Target, the transcription antitermination protein RfaH from Rhodobacterales: MERRWYVAQLKPNGLQLARRNLERQGLEVFCPLQRVERRRGHRVSSVLVPFFPGYFFVALAPAGGEMRAASHTRGVARLVALGPEGPKPVPAALIAALRASCSPDGILQPPGLETYEVGEAVRVTAGPLAGHVSRIVALAPEDRIWMLLDLMGRETRVAVKRSDVKRL

Starting design, a 69-residue minibinder: MKKKDFEEFKEFFKEFMIHVKKNPEKRFTKKELEIFETLFNFGINKYYPDNKEDYKYLKELIKKFFKKR

Co-folded model of the target and the binder:
């Protein structure tokens, strides 16, 4: 029976408890993180919190009782349902792509979540073409975009990585 | 990305839209909507469809759907 990924809601401050209890049940947990600064009185510190505040992903078999067990686990408030049929799996490829966009510490790295549109103005931020500004003329496979740049007096179509551009 | 993964993504988004249209504000918190918006935007940027019109349609549909929220 193949496990699928589901969205789960945390109880307040429940991440460590939920992760520990779900992992003790043999379930895989994925909670992409972000770094935020927290002020407590006159102290400033850097802490890691869920990238999606109050939510995380858990891999469950849809049959065999794992879904019910996960939803009643301490630290877990509920599994997010998409309708009367209950929770729906998140496509595994999306979870894998999110996980691949995380640092070894589990911090989700922009711009892996940034969306771009054809016609949108961007600046190249890295590589030999850095500093150039143009509009996206097409989207390309493998997280690339096509741009038209004026190179040596010629309009040239070039493919750049999405991570190497930023929206104006 | 395999064609099978893109079809699974499309089905996931369609089911989400149908559910939210029926009961948009009673079923999801604002944070849950933000999670799904992020997932769909991430997915559409990772999945470059063989059919360019499918990609444009889905991207516009995602944009329209979440602009209202």
């Amino acid at each position: 029976m193949e496990r699928r990924w589901y969205v789960a809601q945390l109880k307040p401050n429940g991440l460590q408890l939920a992760r520990r209890n779900l992992e003790r049940q043999g379930l895989e947990v994925f909670c992409p993180l972000q770094r935020v600064e927290r002020r407590r009185g006159h102290r400033v510190s850097s802490v890691l919190v869920p990238f999606f505040p109050g939510y995380f992903f858990v891999a469950l078999a849809p049959a065999g009782g794992e879904m019910r067990a996960a939803s009643h686990t301490r630290g877990v408030a509920r599994l997010v349902a998409l309708g009367p049929e209950g929770p729906k799996p998140v496509p595994a490829a999306l979870i894998a792509a999110l996980r691949a966009s995380c640092s070894p510490d589990g911090i989700l790295q922009p711009p892996g979540l940034e969306t771009y549109e054809v016609g949108e103005a961007v600046r190249v931020t890295a590589g030999p073409l850095a500093g150039h500004v143009s509009r996206i003329v097409a989207l390309a496979p493998e997280d690339r975009i096509w741009m038209l740049l004026d190179l040596m007096g010629r309009e040239t179509r070039v493919a750049v990585k999405r991570s190497d551009v930023k929206r104006l | 990305m395999k064609k099978k993964d893109f079809e699974e993504f499309k089905e996931f988004f369609k089911e989400f839209m149908i559910h939210v249209k029926k009961n948009p504000e009673k079923r999801f918190t604002k944070k849950e909507l933000e999670i799904f918006e992020t997932l769909f935007n991430f997915g559409i940027n990772k999945y470059y469809p063989d059919n360019k019109e499918d990609y444009k349609y889905l991207k516009e549909l995602i944009k329209k759907f979440f602009k209202k929220r």

The site is a largely nonpolar surface of RfaH. It includes the aromatic residues F52, Y55 and F57, a loop running from V80 to P91, and a helix carrying A93, L94, A97 and L98, with the charged R78 and K88 alongside. The binder meets it mainly through its first two helices and the loop between them. All structures here are modelled, and every effect on binding comes from a calculation rather than an experiment.

Changes always refer to binder residues. Each variant is made from, and compared with, the current lead, which at first is the starting design.

## Variant 1: F42→S

F42→S, in helix 2, is predicted to destabilize the complex. The phenylalanine lies against target A97, L98, G112 and L113, and with serine the binder has no reliable placement. A small polar side chain probably leaves this nonpolar patch uncovered.

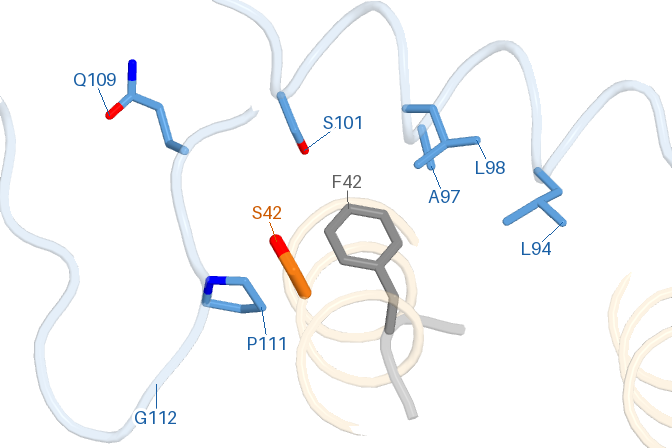
F42→S near target A97, L98 and G112, with the old side chain in gray, the new one in orange and target residues in blue. Each close-up shows one of several predicted models, with close polar atoms joined by dashes; the description keeps to bonds found in a majority of the models.

## Variant 2: F12→K, R27→K, K31→E

Together, F12→K, R27→K and K31→E rank worse, and the binding geometry becomes uncertain. In the lead, F12 of helix 1 covers target V90 and P91, K31 of helix 2 grazes target P53 and Y55, and loop residue R27 has no lasting partner. Replacing a ring with a charge on a nonpolar surface is a plausible cause, though it is not tested alone.

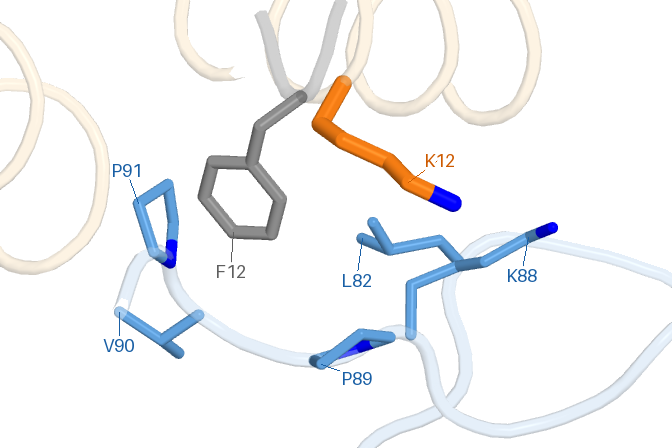
F12→K overlaid on the earlier design's pose, beside target L82, V90 and P91.

## Variant 3: F9→Y, L39→E, K63→E

The predicted effect of F9→Y, L39→E and K63→E is strongly negative, and no dependable pose emerges. F9 in helix 1 normally contacts target L94, L39 in helix 2 contacts target F57, and K63 in helix 3 makes no regular contact. Burying a carboxylate at 39 would be costly, but the new hydroxyl at 9 could also contribute.

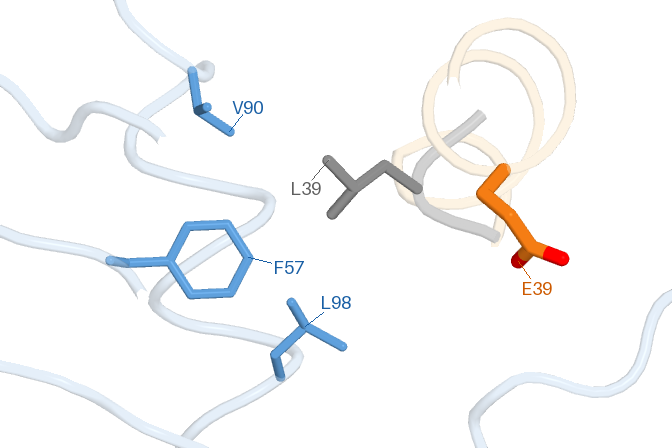
L39→E superimposed on the earlier design's pose, with target F57, V90 and L98.

## Variant 4: E8→A

With E8→A in helix 1, the design ranks about the same. Glutamate and alanine both just brush target P91, so the longer, charged side chain seems to add little here. The lead keeps E8.

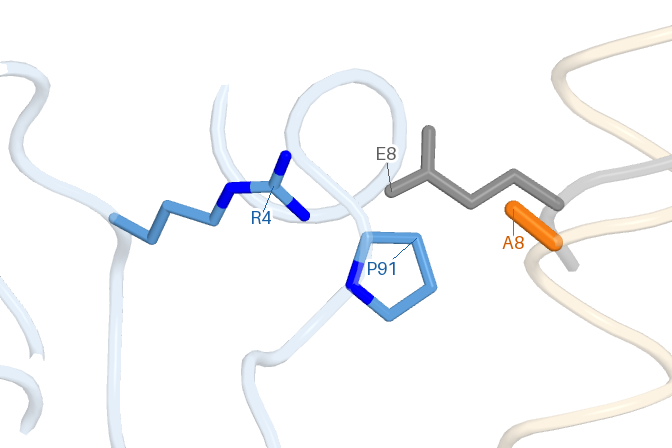
E8→A alongside target R4 and P91.

## Variant 5: Y48→L

Y48→L, in the loop after helix 2, leaves predicted binding essentially unchanged. Leucine gives up the tyrosine's contact with target L139, the binder shifts, and its K46 leaves target A97. These contacts appear dispensable, and the change is not kept.

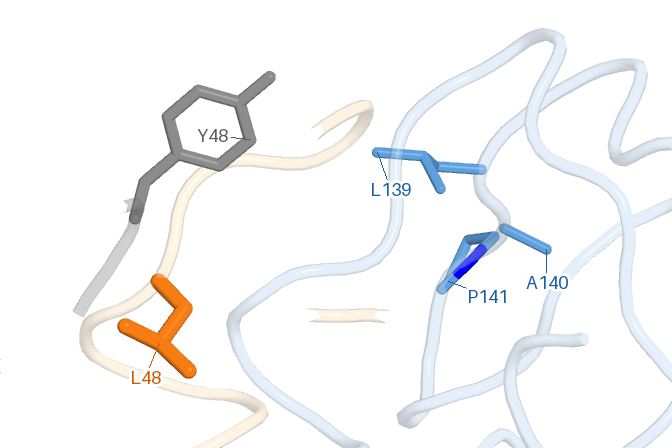
Y48→L near target L139, A140 and P141.

## Variant 6: T38→V

T38→V, in helix 2, is predicted to stabilize the complex. Threonine sits against target F52 and L113, while valine sits against target F51 and F52. The swap replaces a hydroxyl with a methyl at nearly constant size, which likely suits these aromatic neighbours. Binder R27 also reaches target G83. This variant becomes the current lead.

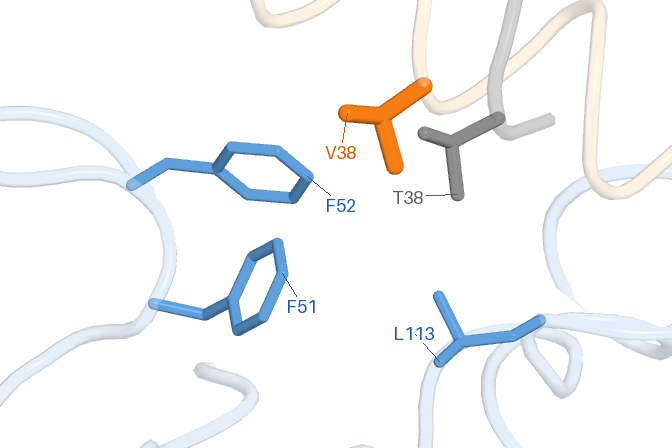
T38→V with target F51, F52 and L113.

## Variant 7: E34→K

E34→K, a charge reversal in helix 2, gives a better predicted binder. The glutamate has no persistent contact, and the lysine only skims target F52. Elsewhere, binder L39 gains target L94 while binder F36 loses target V80. These small differences do not clearly explain the gain. K34 joins V38 in the current lead.

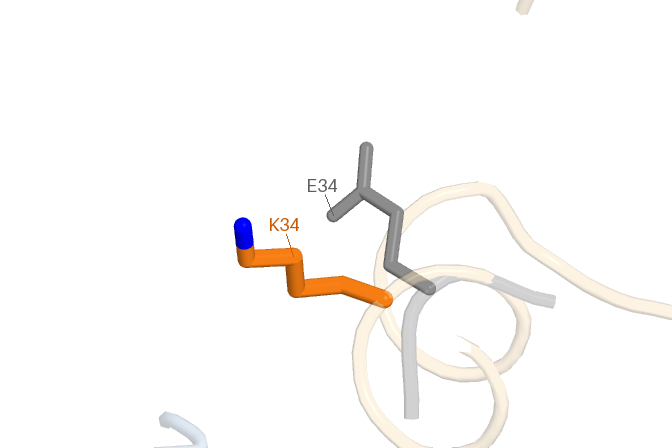
E34→K, with no target residue near enough to be drawn.

## Variant 8: E32→F, F42→S, Y55→N

The combination of E32→F, F42→S and Y55→N ranks far worse and cannot be placed with confidence. E32 in helix 2 had supplied a hydrogen bond to target Y55 and a salt bridge to target R78, neither of which phenylalanine can make. F42 had nestled among target L98, S101, L108, P110 and P111, and serine there was already unfavorable alone. The binder's own Y55, in helix 3, had no regular target contact.

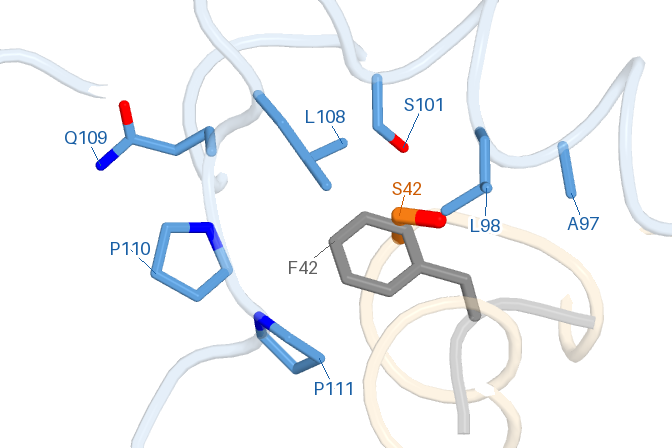
F42→S laid over the earlier design's pose, among target L98, S101, L108 and P111.

## Variant 9: K31→Y

The predicted effect of K31→Y is neutral. Lysine touches target Y55, and tyrosine extends this to target P53. Binder F16 gains target L82, but binder L39 loses target F57, so gains and losses may cancel. The lead retains lysine.

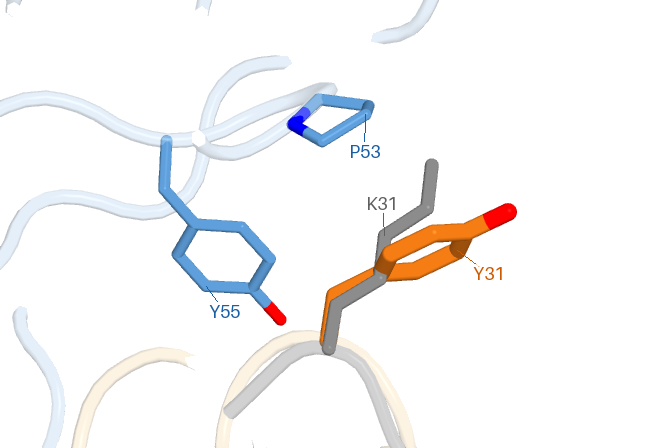
K31→Y next to target P53 and Y55.

## Variant 10: R27→K, T29→Y, I35→Y

R27→K, T29→Y and I35→Y make a poorer predicted binder. In the lead's loop, R27 hydrogen-bonds to the backbone of target A81 and L82, and T29 to target Y55. Neither replacement holds a contact. I35 in helix 2 fits against target F52, Y55 and F57, whereas tyrosine meets target F51 instead. The binder moves, and its D5, E15 and H19 lose contacts, although its F12 and F16 find new ones. Lost hydrogen bonds and added bulk could both be responsible.

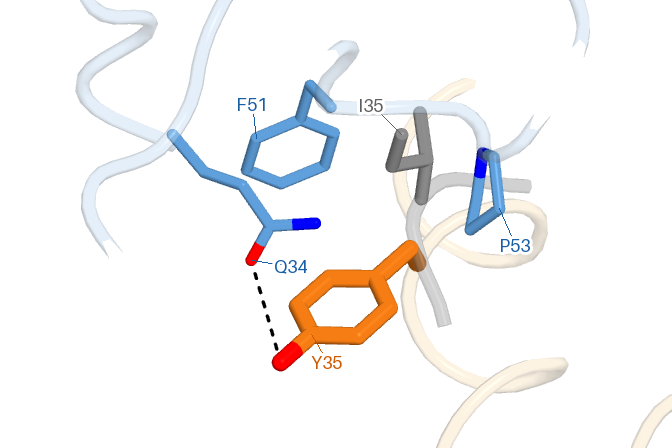
I35→Y near target Q34, F51 and P53, with the old binder overlaid on the new pose.

## Variant 11: L39→F, K46→G, K59→Y

L39→F, K46→G and K59→Y are predicted to destabilize the complex greatly, leaving its geometry unresolved. L39 is enclosed by target F57, V90, L94 and L98, where a ring may not fit. Glycine removes the side chain that K46 rests on target A97 and may loosen the end of helix 2. K59 in helix 3 only grazes target T115, Y116 and E117.

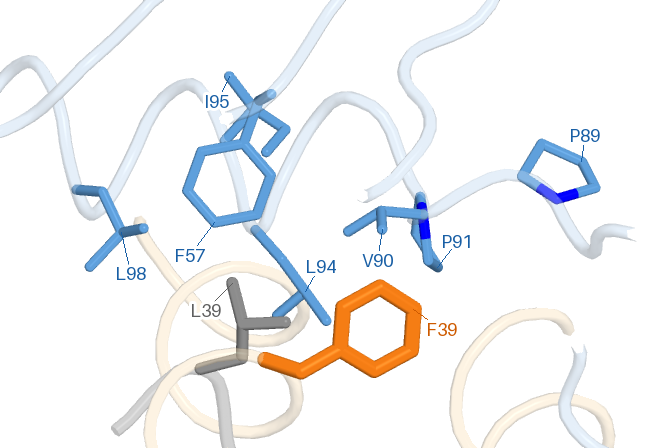
L39→F placed on the earlier design's pose, surrounded by target F57, V90, L94 and L98.

## Variant 12: F12→Y, R27→P, Y47→S

With F12→Y, R27→P and Y47→S, the design ranks far worse and has no trustworthy pose. F12 had touched target L82, K88, V90, P91 and L94, and tyrosine keeps the ring while adding a hydroxyl. Proline cannot reproduce R27's hydrogen bonds to the target backbone, and serine removes the ring that loop residue Y47 lays on target A93. This variant alone cannot separate their effects.

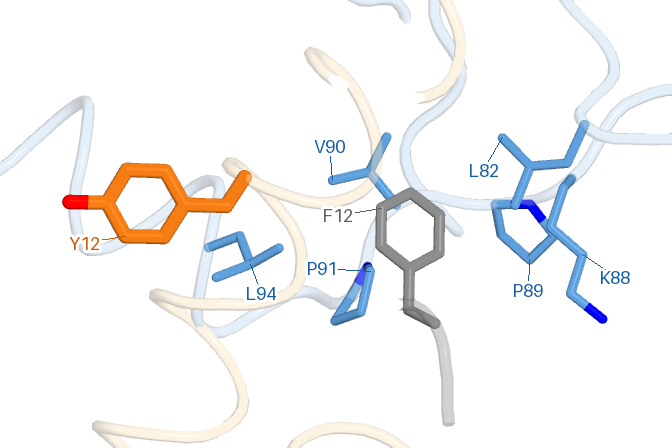
F12→Y overlaid on the earlier design's pose, with target L82, K88, V90, P91 and L94.

## Variant 13: F12→Y, K31→T, K46→L

The predicted effect of F12→Y, K31→T and K46→L is positive. Y12 keeps most of the phenylalanine's partners, trading target L94 for P89. T31 adds target F52 and P53 to the lysine's contact with target Y55. Residue 46 moves from target A97 to A93 and L94, a nonpolar surface that should suit leucine. Binder F16, H19 and K34 also gain contacts, while binder L39 loses target F57.

No single change can be credited, but tyrosine at 12 is evidently tolerated, which points toward R27→P or Y47→S in variant 12. All three changes enter the current lead.

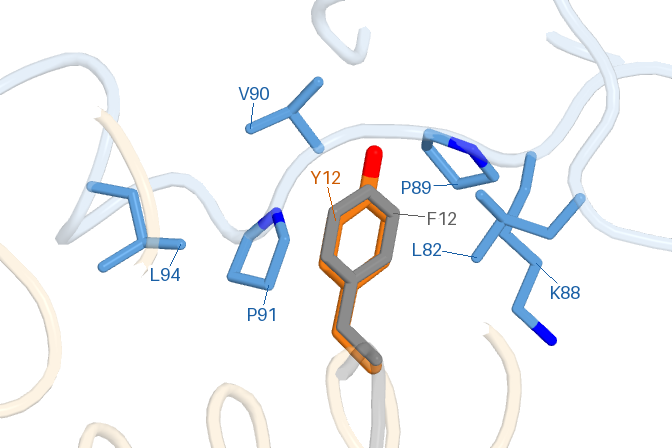
F12→Y against target L82, K88, P89, V90 and P91.

## Variant 14: F9→M

F9→M ranks worse. Methionine keeps the contact with target L94 and adds target P91, so the contacts do not account for the decline. The rigid ring may fill this space better or help hold the binder's helices together.

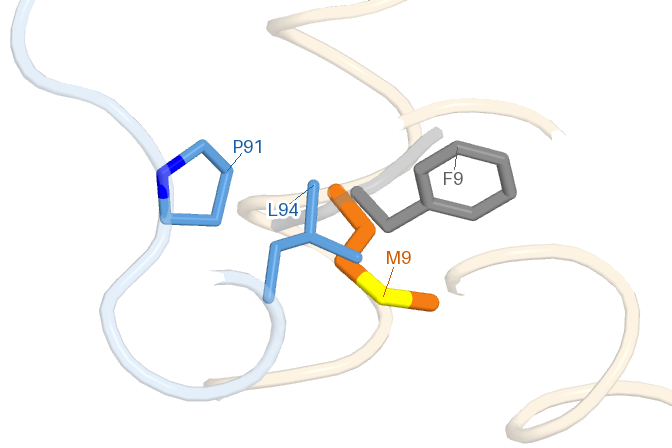
F9→M beside target P91 and L94.

## Variant 15: R27→Y, E32→P, V38→E

R27→Y, E32→P and V38→E yield a much poorer predicted binder. Y27 merely brushes target A81, without the arginine's hydrogen bonds. P32 loses the glutamate's links to target Y55, R78 and V80 and may distort helix 2. E38 leaves the valine's partners, target F52 and L113, and only skims target F51. Binder F9, T29 and T31 lose contacts too, though binder L46 gains target A97. Any of the three changes could be costly.

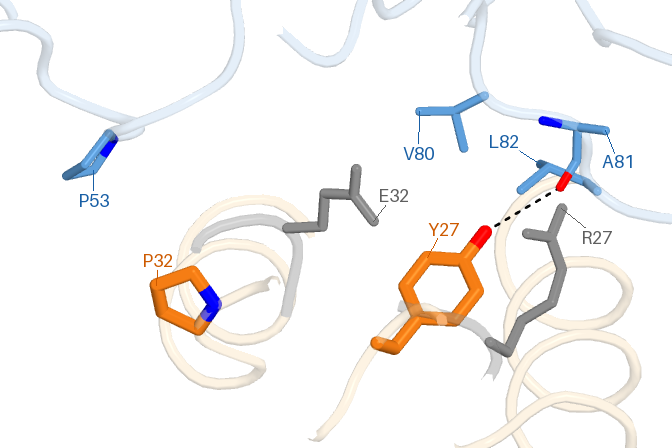
E32→P and R27→Y near target P53, V80, A81 and L82, with the old binder superimposed on the new pose.

## Variant 16: Y12→S, E37→F, L39→I

Y12→S, E37→F and L39→I are predicted to destabilize the complex severely. Serine keeps none of the tyrosine's contacts with target L82 and K88 through P91. In helix 2, F37 loses the glutamate's faint touch on target L113, while I39 still meets target V90 and L94 and adds F57. Removing the ring at 12 is the likeliest cause, consistent with variant 2, but it is not isolated.

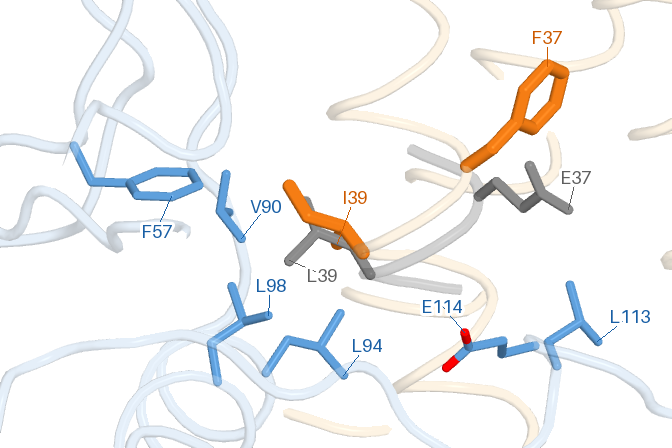
L39→I and E37→F with target F57, V90, L94 and L113.

## Variant 17: R27→H, I35→M, F36→L

R27→H, I35→M and F36→L rank far worse. Histidine loses the hydrogen bonds to target A81 and L82. In helix 2, M35 retains target V7, F52, Y55 and F57, and L36 retains target L82, while binder F16 and K34 lose contacts. Position 27 shows the clearest loss, although the same neighbours do not guarantee an equally good fit at 35 and 36.

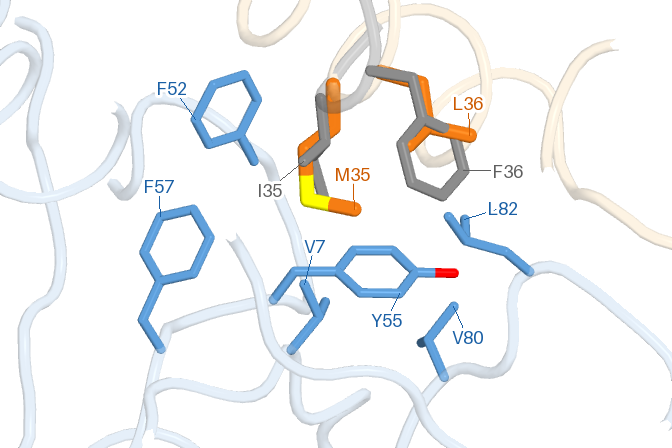
I35→M and F36→L among target V7, F52, Y55, F57 and L82.

## Variant 18: R27→L, T29→L, K30→H

For R27→L, T29→L and K30→H, the predicted effect is heavily negative. The leucine side chains cannot form the loop's hydrogen bonds to target A81, L82 and Y55, and L27 only grazes target R78. Position 30 in helix 2 has no lasting contact either way. The binder shifts, its H19 leaving target G83 and P84 and its I35 leaving target F57, which suggests that the polar loop helps position both helices.

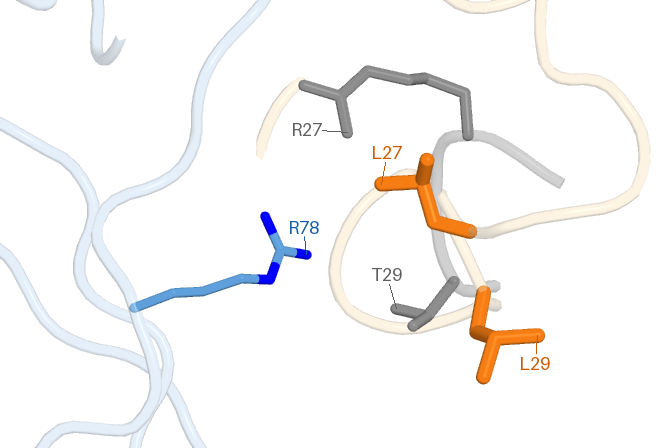
R27→L and T29→L near target R78, with the old binder laid over the new pose.

## Variant 19: R27→F

R27→F on its own is a poorer predicted binder. Phenylalanine finds no steady partner, the hydrogen bonds to target A81 and L82 disappear, and binder F16 loses target L82. This single change supports the idea that arginine's long reach and hydrogen-bond donors suit the exposed target backbone.

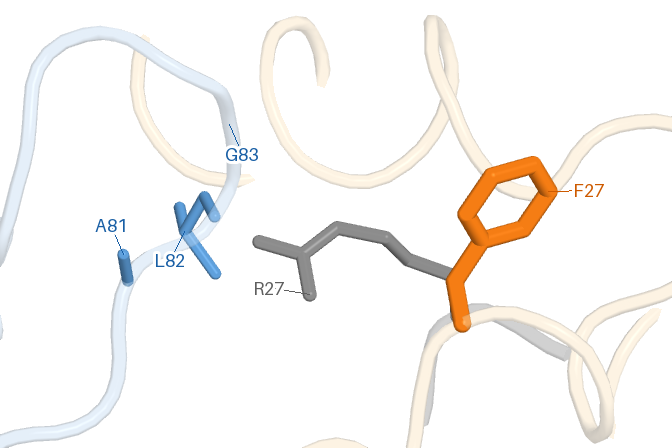
R27→F facing target A81, L82 and G83.

## The final design and the site's preferences

Variant 13 is the best design overall. It carries F12→Y, K31→T, E34→K, T38→V and K46→L, ranks far better than the start, and has a confidently predicted interface.

Final sequence: MKKKDFEEFKEYFKEFMIHVKKNPEKRFTKTELKIFEVLFNFGINLYYPDNKEDYKYLKELIKKFFKKR

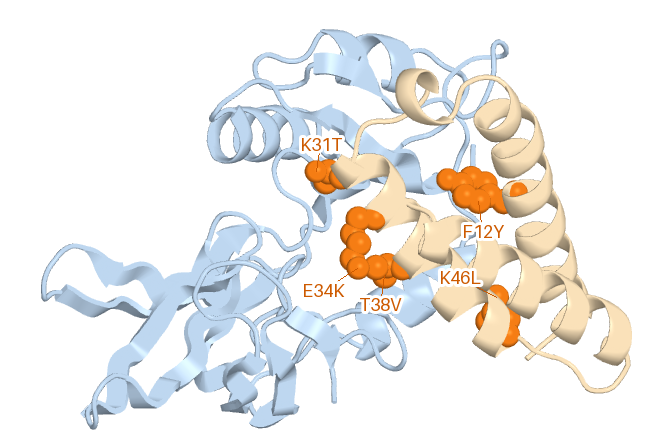
The whole final complex, with the target in pale blue, the binder in pale orange and the side chains that differ from the start as orange spheres.

The predictions favor a nonpolar binder face with aromatic rings at three positions: F9 against target L94, tyrosine or phenylalanine at 12 over target V90 and P91, and F42 against target A97, L98 and L108. Between them, they favor aliphatic side chains, with I35 and V38 at the target's F52 cluster and L39 at target V90 and L94. The evidence for 12, 35 and 39 comes only from combined changes. T31 and L46 belong to an improved combination, and K34 helps for reasons that remain unclear.

At the edge of this face, the predictions favor specific polar partners. R27 bonds to the backbone of target A81 and L82, and every variant replacing it ranks lower, even with lysine. T29 and E32 bond to target Y55, and E32 also pairs with target R78, though neither is tested alone. Positions 8 and 48 accept the smaller side chains tried.

The modelled results argue against stripping the rings from 9, 12 or 42, or giving up the hydrogen bonds around the loop. Less directly, they disfavor charges at 12, 38 or 39 and bulky rings at 35 or 39.